Engineer: The target is a DUF2007 domain-containing protein from Flammeovirgaceae: MSNWVKIFASDQIYKAEIVKSVLEERGIVAVILDKRDSSYNDFGLREVMVDESRKEEAETIIKQDVELK

The starting design is an antibody Fv, numbered sequentially along each chain: VH: QVQLVQSGAEVKKPGASVKVSCKASGYTFRYQVITWVRQAPGQGLEWMGWIILISGFTNYAQRLQGRVTMTTDTSTSTAYMELRSLRSDDTAVYYCARIPFSLYDDKYDGDQPWGQGTLVTVSS VL: DIQMTQSPSSLSASVGDRVTITCRASQSNIEGLNWYQQKPGKAPKLLISAASTLQSGVPSRFSGSGSGTDFTLTISSLQPDDFATYYCQQSYRGLYTFGQGTKLEIK

In silico complex, binder last:
Amino acid sequence: MSNWVKIFASDQIYKAEIVKSVLEERGIVAVILDKRDSSYNDFGLREVMVDESRKEEAETIIKQDVELK
Amino acid sequence: QVQLVQSGAEVKKPGASVKVSCKASGYTFRYQVITWVRQAPGQGLEWMGWIILISGFTNYAQRLQGRVTMTTDTSTSTAYMELRSLRSDDTAVYYCARIPFSLYDDKYDGDQPWGQGTLVTVSS
Amino acid sequence: DIQMTQSPSSLSASVGDRVTITCRASQSNIEGLNWYQQKPGKAPKLLISAASTLQSGVPSRFSGSGSGTDFTLTISSLQPDDFATYYCQQSYRGLYTFGQGTKLEIK
């Protein structure tokens, strides 16, 4: 059974979508949880989730590929 | 440095379509987000939508849903905005602009640079 | 849809004056607030992002403040180069809205 863990969060939709796209280009399945429609009052937050086994790899990719301007 | 250069002015009849291009030049990040804004003569700025270049993901102003399509051609570093079923009140200067990208710092989350603008005139 | 109301819609002021322009959002949970300057025939220029962050190359006489629904652009000592129309812009859930603009005329 896989465990999904958060590796990135932003209230900006485009940041979450870019992170997801980059991870999927590198073969990591990613999903976005949009908490703005949650009953938990977590409005404006999008979380990018990956399988726990890919967490460290995903975090490295984000730092190397996405933070570069 | 990044510059945005837009296609030239156009004159259209009501019911036609227009497609405005926005070419990025200089150093270009693969993760650019291009926003489109228009301004009718003597009026304020109206946000139209944005597109993420790497994925083609778009988000449009509700008033323009169904009439606007934003696309990209990554081989030429060009974004496009197409507006269909033109009306006289679509007469405006159309601008593209970049949204700078930083994952963890909102200090750069504003539209810059801007293209020079493209006048689209819709007349009978 | 969030609406942005700028006040005043126009004003005249003298060189050296302190000028304040306000922007009110129709709801308090906006995710970003920017200020732009636009001169006739030119594209807008970003002055301030994130309500208060002054952009590179923008003179220090410009400042922004506010939170919730009420936001302010201040010019501490007006200069001739500041003749322009000023716009606020909010963001919420990936959607953006400009205020209607404030035209600033220098006496």

How does it sit?

Analyst: The structures and effects on binding are a prediction model's presumably reasonable guesses, not measurements. Heavy V33, W50, I52 and I99 surround target Y14, which hydrogen-bonds to heavy D109. Along the same helix, heavy F57 covers target I13 and E17, heavy Y31 and F101 meet target I18, and heavy R30 pairs with target E25. Heavy L103 and Y104 lie against target F8 and E67. Light E31 and R93 sit near like charges, target D11 and R36 respectively.

Engineer: What does light N29V/G32R/G94S do?

Analyst: It is expected to help, and becomes the running best. Light R32 forms a salt bridge with target D11, where glycine made no lasting contact. Light G94 only grazed target I13, whereas serine nestles against target Q12, I13 and Y14, hydrogen-bonding to the first two. Light position 29 stays out of contact. The new polar bonds plausibly anchor the light chain, though no single replacement can be credited.

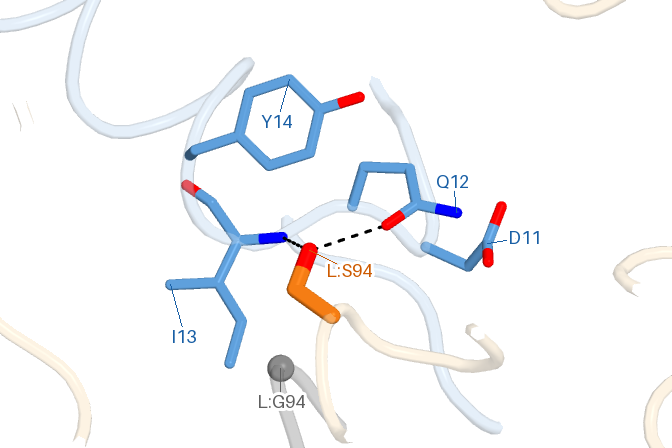
Light G94S beside target D11, Q12, I13 and Y14, with the old side chain gray, the new one orange and target residues blue. Each close-up shows one of several predicted models, with close polar atoms joined by dashes; the text counts only contacts that most of the models share.

Engineer: And heavy Y104V with light Y92K?

Analyst: Binding is expected to stay about the same, so the running best stands. Heavy V104 exchanges tyrosine's contacts with target F8 and E67 for one with target V66, which may compensate. Light K92 only brushes target D11, where tyrosine rested against it.

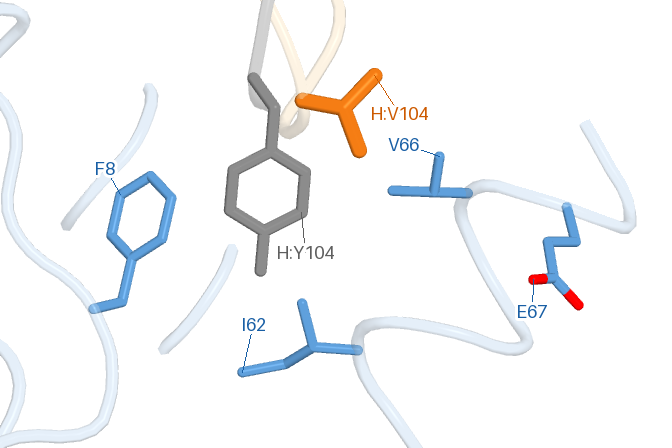
Heavy Y104V with target F8, I62, V66 and E67.

Engineer: How about heavy S55T/S102V?

Analyst: This variant is expected to be a stronger binder, and both replacements carry forward. Heavy position 55 still skims target S21, and heavy 102 keeps its backbone hydrogen bond to target K15, so these contacts don't explain the gain. Both new side chains branch near the backbone, which might steady their loops.

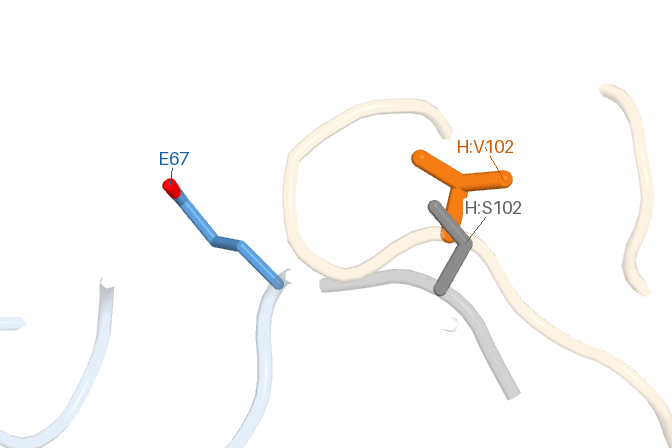
Heavy S102V with target E67.

Engineer: What happens with heavy D109N and light R32Y?

Analyst: They are expected to hurt badly. Heavy D109 had a salt bridge to target K15 and a hydrogen bond to target Y14; asparagine bonds to target Q12 instead. Light Y32 offers target D11 a hydrogen bond in place of a salt bridge. Losing both charge pairs probably outweighs the neutral bonds gained.

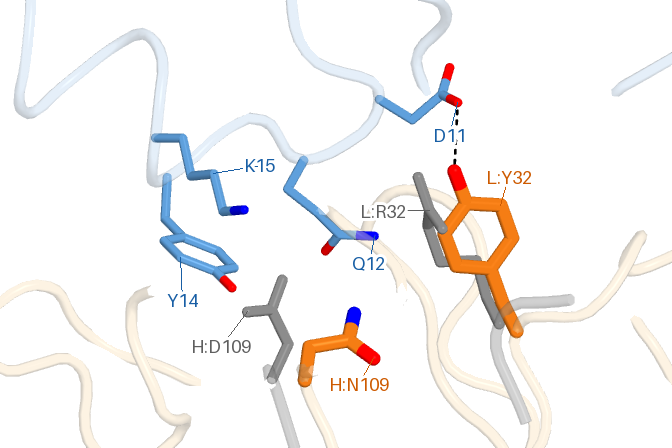
Heavy D109N and light R32Y among target D11, Q12, Y14 and K15.

Engineer: Heavy F57Y with light S94G?

Analyst: A weaker binder is expected. Heavy Y57 covers target I13 and E17 just as phenylalanine did. Returning light 94 to glycine removes hydrogen bonds to target Q12 and the I13 backbone, along with packing against target I13 and Y14, which seems the likelier cause.

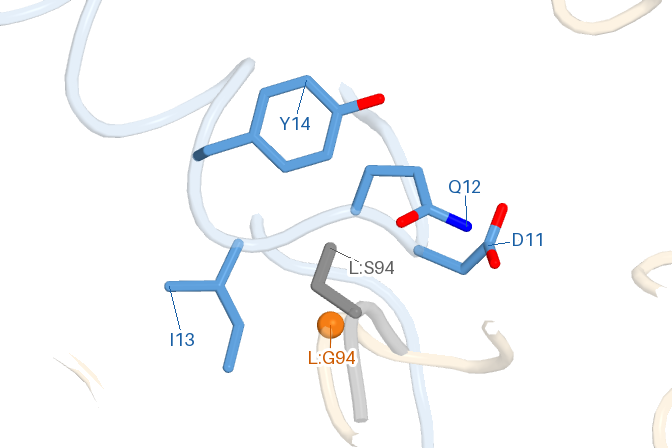
Light S94G beside target D11, Q12, I13 and Y14.

Engineer: What about heavy V33I/L103E?

Analyst: That is expected to be a much weaker binder. Heavy I33 keeps target Y14 and also reaches target I18. But heavy L103 touched target F8, V19, V66 and E67, and glutamate retains only V66. A carboxylate is probably a poor fit for a greasy patch bordered by another acid.

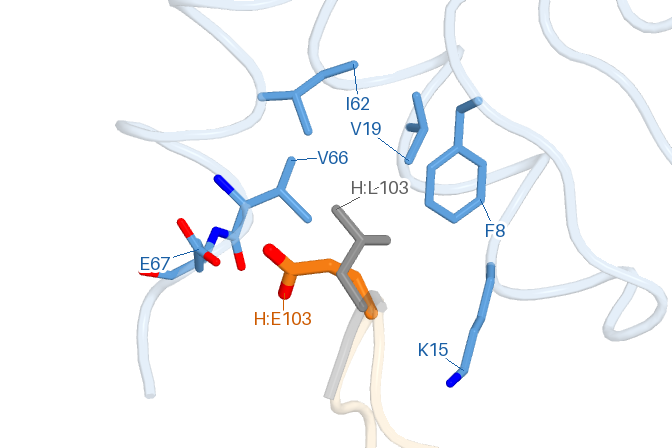
Heavy L103E with target F8, V19, V66 and E67.

Engineer: And heavy I99T/Y104H?

Analyst: This pair is expected to hurt. Heavy T99 still meets target Y14, with less nonpolar surface to offer, while heavy H104 leaves target F8 and E67. Light S94 also loses its hydrogen bonds. Since valine at heavy 104 gave up the same contacts without evident cost, lost hydrophobicity may matter more than those particular partners.

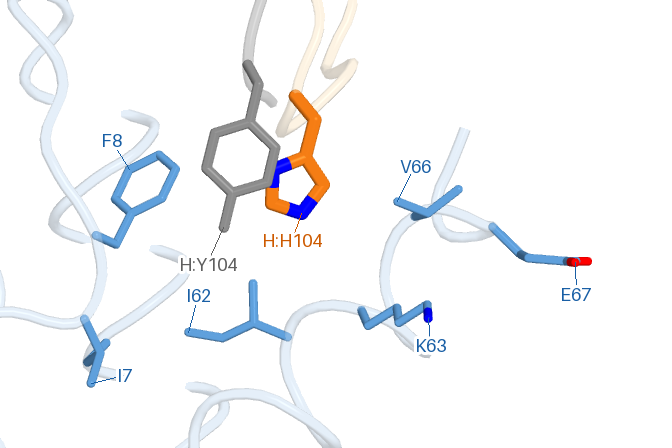
Heavy Y104H with target F8, I62, K63 and E67.

Engineer: How does heavy R30Q with light R32N fare?

Analyst: It is expected to bind far more weakly. Heavy R30 paired with target E25 and light R32 with target D11, and neither amide holds a contact. This suggests that the acids at both ends of the site favor long, positive partners, although the two losses can't be separated.

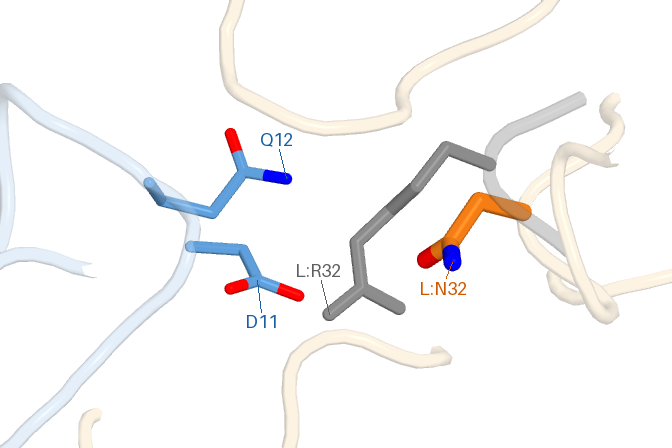
Light R32N with target D11 and Q12.

Engineer: Heavy F101I/Y104I?

Analyst: The replacements are expected to hurt. Heavy I101 keeps target Y14 and I18 but loses the ring's contact with target K15. Heavy I104 leaves target F8 and E67 without finding another partner. Isoleucine is hydrophobic, but may lack the reach to fill these spaces.

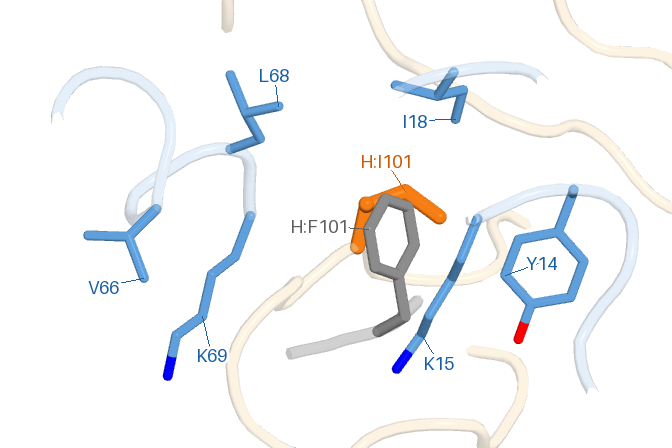
Heavy F101I with target Y14, K15 and I18.

Engineer: What does heavy I54Y/F101W do?

Analyst: It is expected to be a stronger binder, and takes over as the running best. Heavy I54 had no stable contact in the previous best, while tyrosine lies against target E25 and hydrogen-bonds to it. Heavy W101 keeps target Y14, K15 and I18 and adds V66, spanning two helices. Heavy Y31 also gains a hydrogen bond to target S21. The larger rings probably fill the interface better, though either could supply most of the gain.

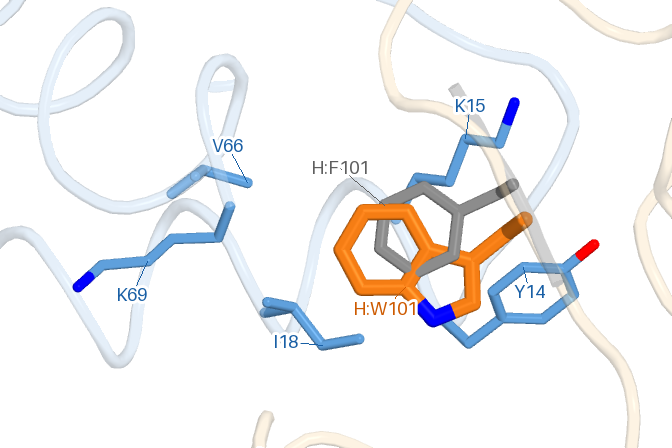
Heavy F101W with target Y14, K15, I18 and V66.

Engineer: And heavy F57I/I99Y?

Analyst: That is expected to hurt considerably. Heavy I57 holds target E17 but loses I13, and heavy Y31 loses its bond to target S21. Heavy Y99 touches target Y14 as isoleucine did. Its bulk might crowd that spot, but the contacts don't fully explain so large a drop.

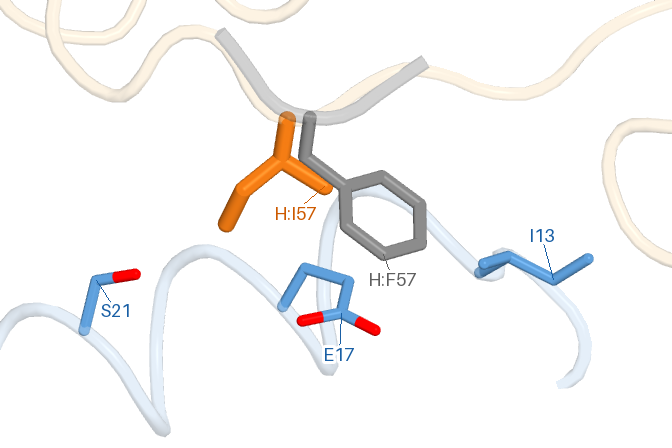
Heavy F57I with target I13, E17 and S21.

Engineer: How about heavy Y31D/F57Y/L103K?

Analyst: A far weaker binder is expected. Heavy Y31 lay over target I18, S21 and V22 and hydrogen-bonded to target S21 and E25. Aspartate gives up all of this and sits near the like charge of target E67. Heavy K103 keeps target F8 and V66 and trades E67 for I62, bringing charge into a nonpolar patch. Heavy Y57 preserves the ring's contacts, so the new charges are the likelier culprits.

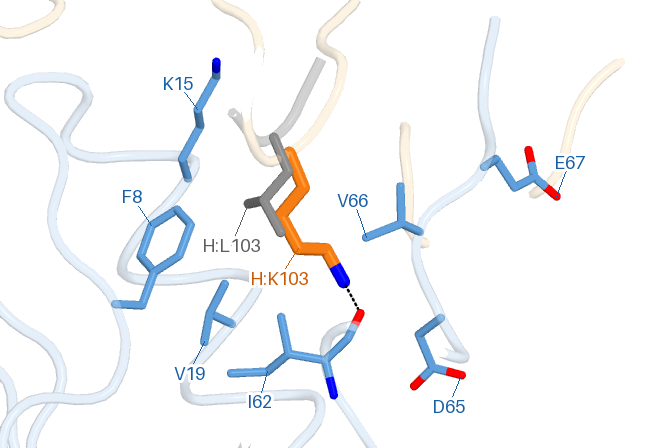
Heavy L103K with target F8, I62, V66 and E67.

Engineer: Heavy F29M/I99W with light Y96S?

Analyst: Together they are expected to hurt. Heavy M29 loses phenylalanine's contact with target K69, and light S96 loses a glancing touch on target Q12 and Y14. Heavy W99 adds a hydrogen bond to target Y14, yet heavy Y31 comes off target S21 and heavy F57 off target I13. Accommodating tryptophan may disturb the wider fit.

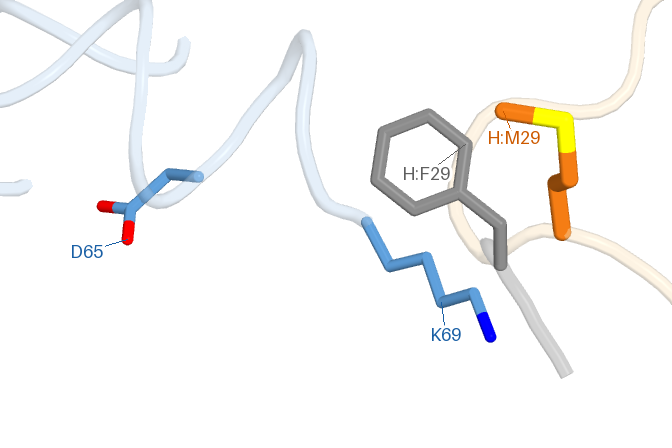
Heavy F29M with target D65 and K69.

Engineer: What about heavy D109K with light R93L?

Analyst: This variant is expected to be a weaker binder. Heavy K109 loses aspartate's hydrogen bond to target Y14. Light L93 removes a positive charge near target R36 and touches target D11 and G44, but the backbone bond to D11 goes. Any relief from repulsion apparently fails to cover the lost bonds.

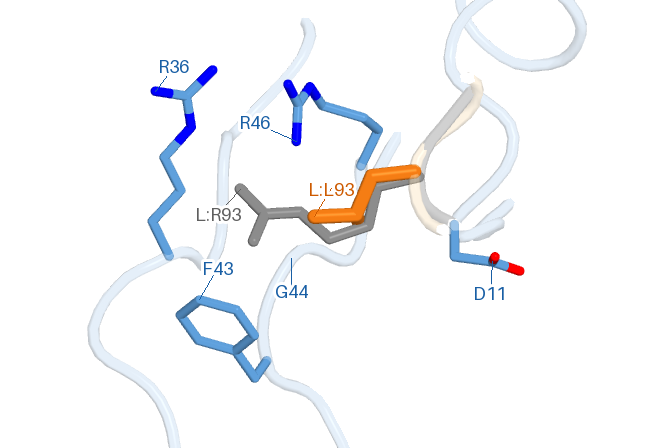
Light R93L with target D11, R36 and G44.

Engineer: And heavy I52L/F57L?

Analyst: It is expected to hurt. Heavy L52 keeps target I18 but loses Y14, while heavy L57 keeps target E17 but loses I13. Heavy Y31 also loses its hydrogen bonds. Shape seems to matter along this helix even when side chains stay hydrophobic.

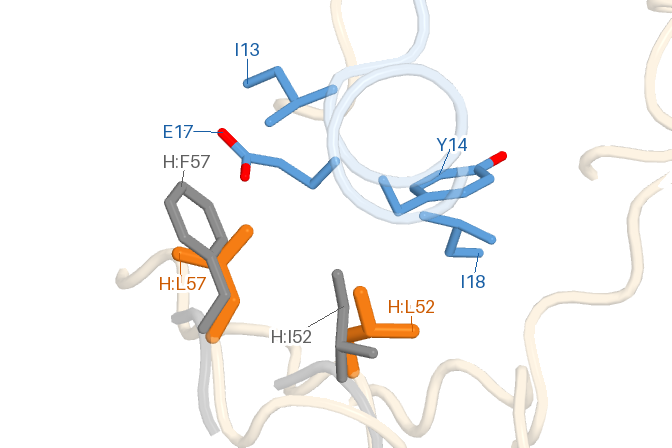
Heavy I52L/F57L with target I13, Y14, E17 and I18.

Engineer: Which design comes out best overall?

Analyst: The one carrying light N29V/G32R/G94S and heavy I54Y/S55T/F101W/S102V. It is expected to be a much stronger binder than the start, with a confidently predicted interface: VH: QVQLVQSGAEVKKPGASVKVSCKASGYTFRYQVITWVRQAPGQGLEWMGWIILYTGFTNYAQRLQGRVTMTTDTSTSTAYMELRSLRSDDTAVYYCARIPWVLYDDKYDGDQPWGQGTLVTVSS VL: DIQMTQSPSSLSASVGDRVTITCRASQSVIERLNWYQQKPGKAPKLLISAASTLQSGVPSRFSGSGSGTDFTLTISSLQPDDFATYYCQQSYRSLYTFGQGTKLEIK

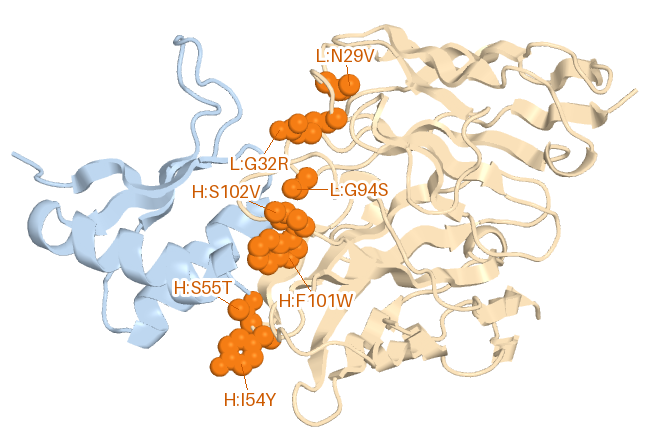
The final complex, target pale blue and binder pale orange, with side chains that differ from the start as orange spheres.

Engineer: So what does this target want from a binder?

Analyst: The predictions favor a hydrophobic center with polar anchors, though the replacements came in groups, so each position's role is inferred. Along the helix from target I13 to E25, they favor aromatics at heavy 31, 54, 57 and 101, with isoleucines at heavy 52 and 99 joining heavy W50 around target Y14. Leucine at heavy 103 suits target F8 and V66, while heavy 104 appears to accept tyrosine or valine.

Around that center, they favor arginines at heavy 30 and light 32 for target E25 and D11, aspartate at heavy 109 for target Y14, and serine at light 94 for target Q12 and the I13 backbone. They argue against neutralizing or reversing those charges, putting charge at heavy 31 or 103, placing large rings at heavy 99, and trading the rings at heavy 57 or 101 for aliphatic side chains.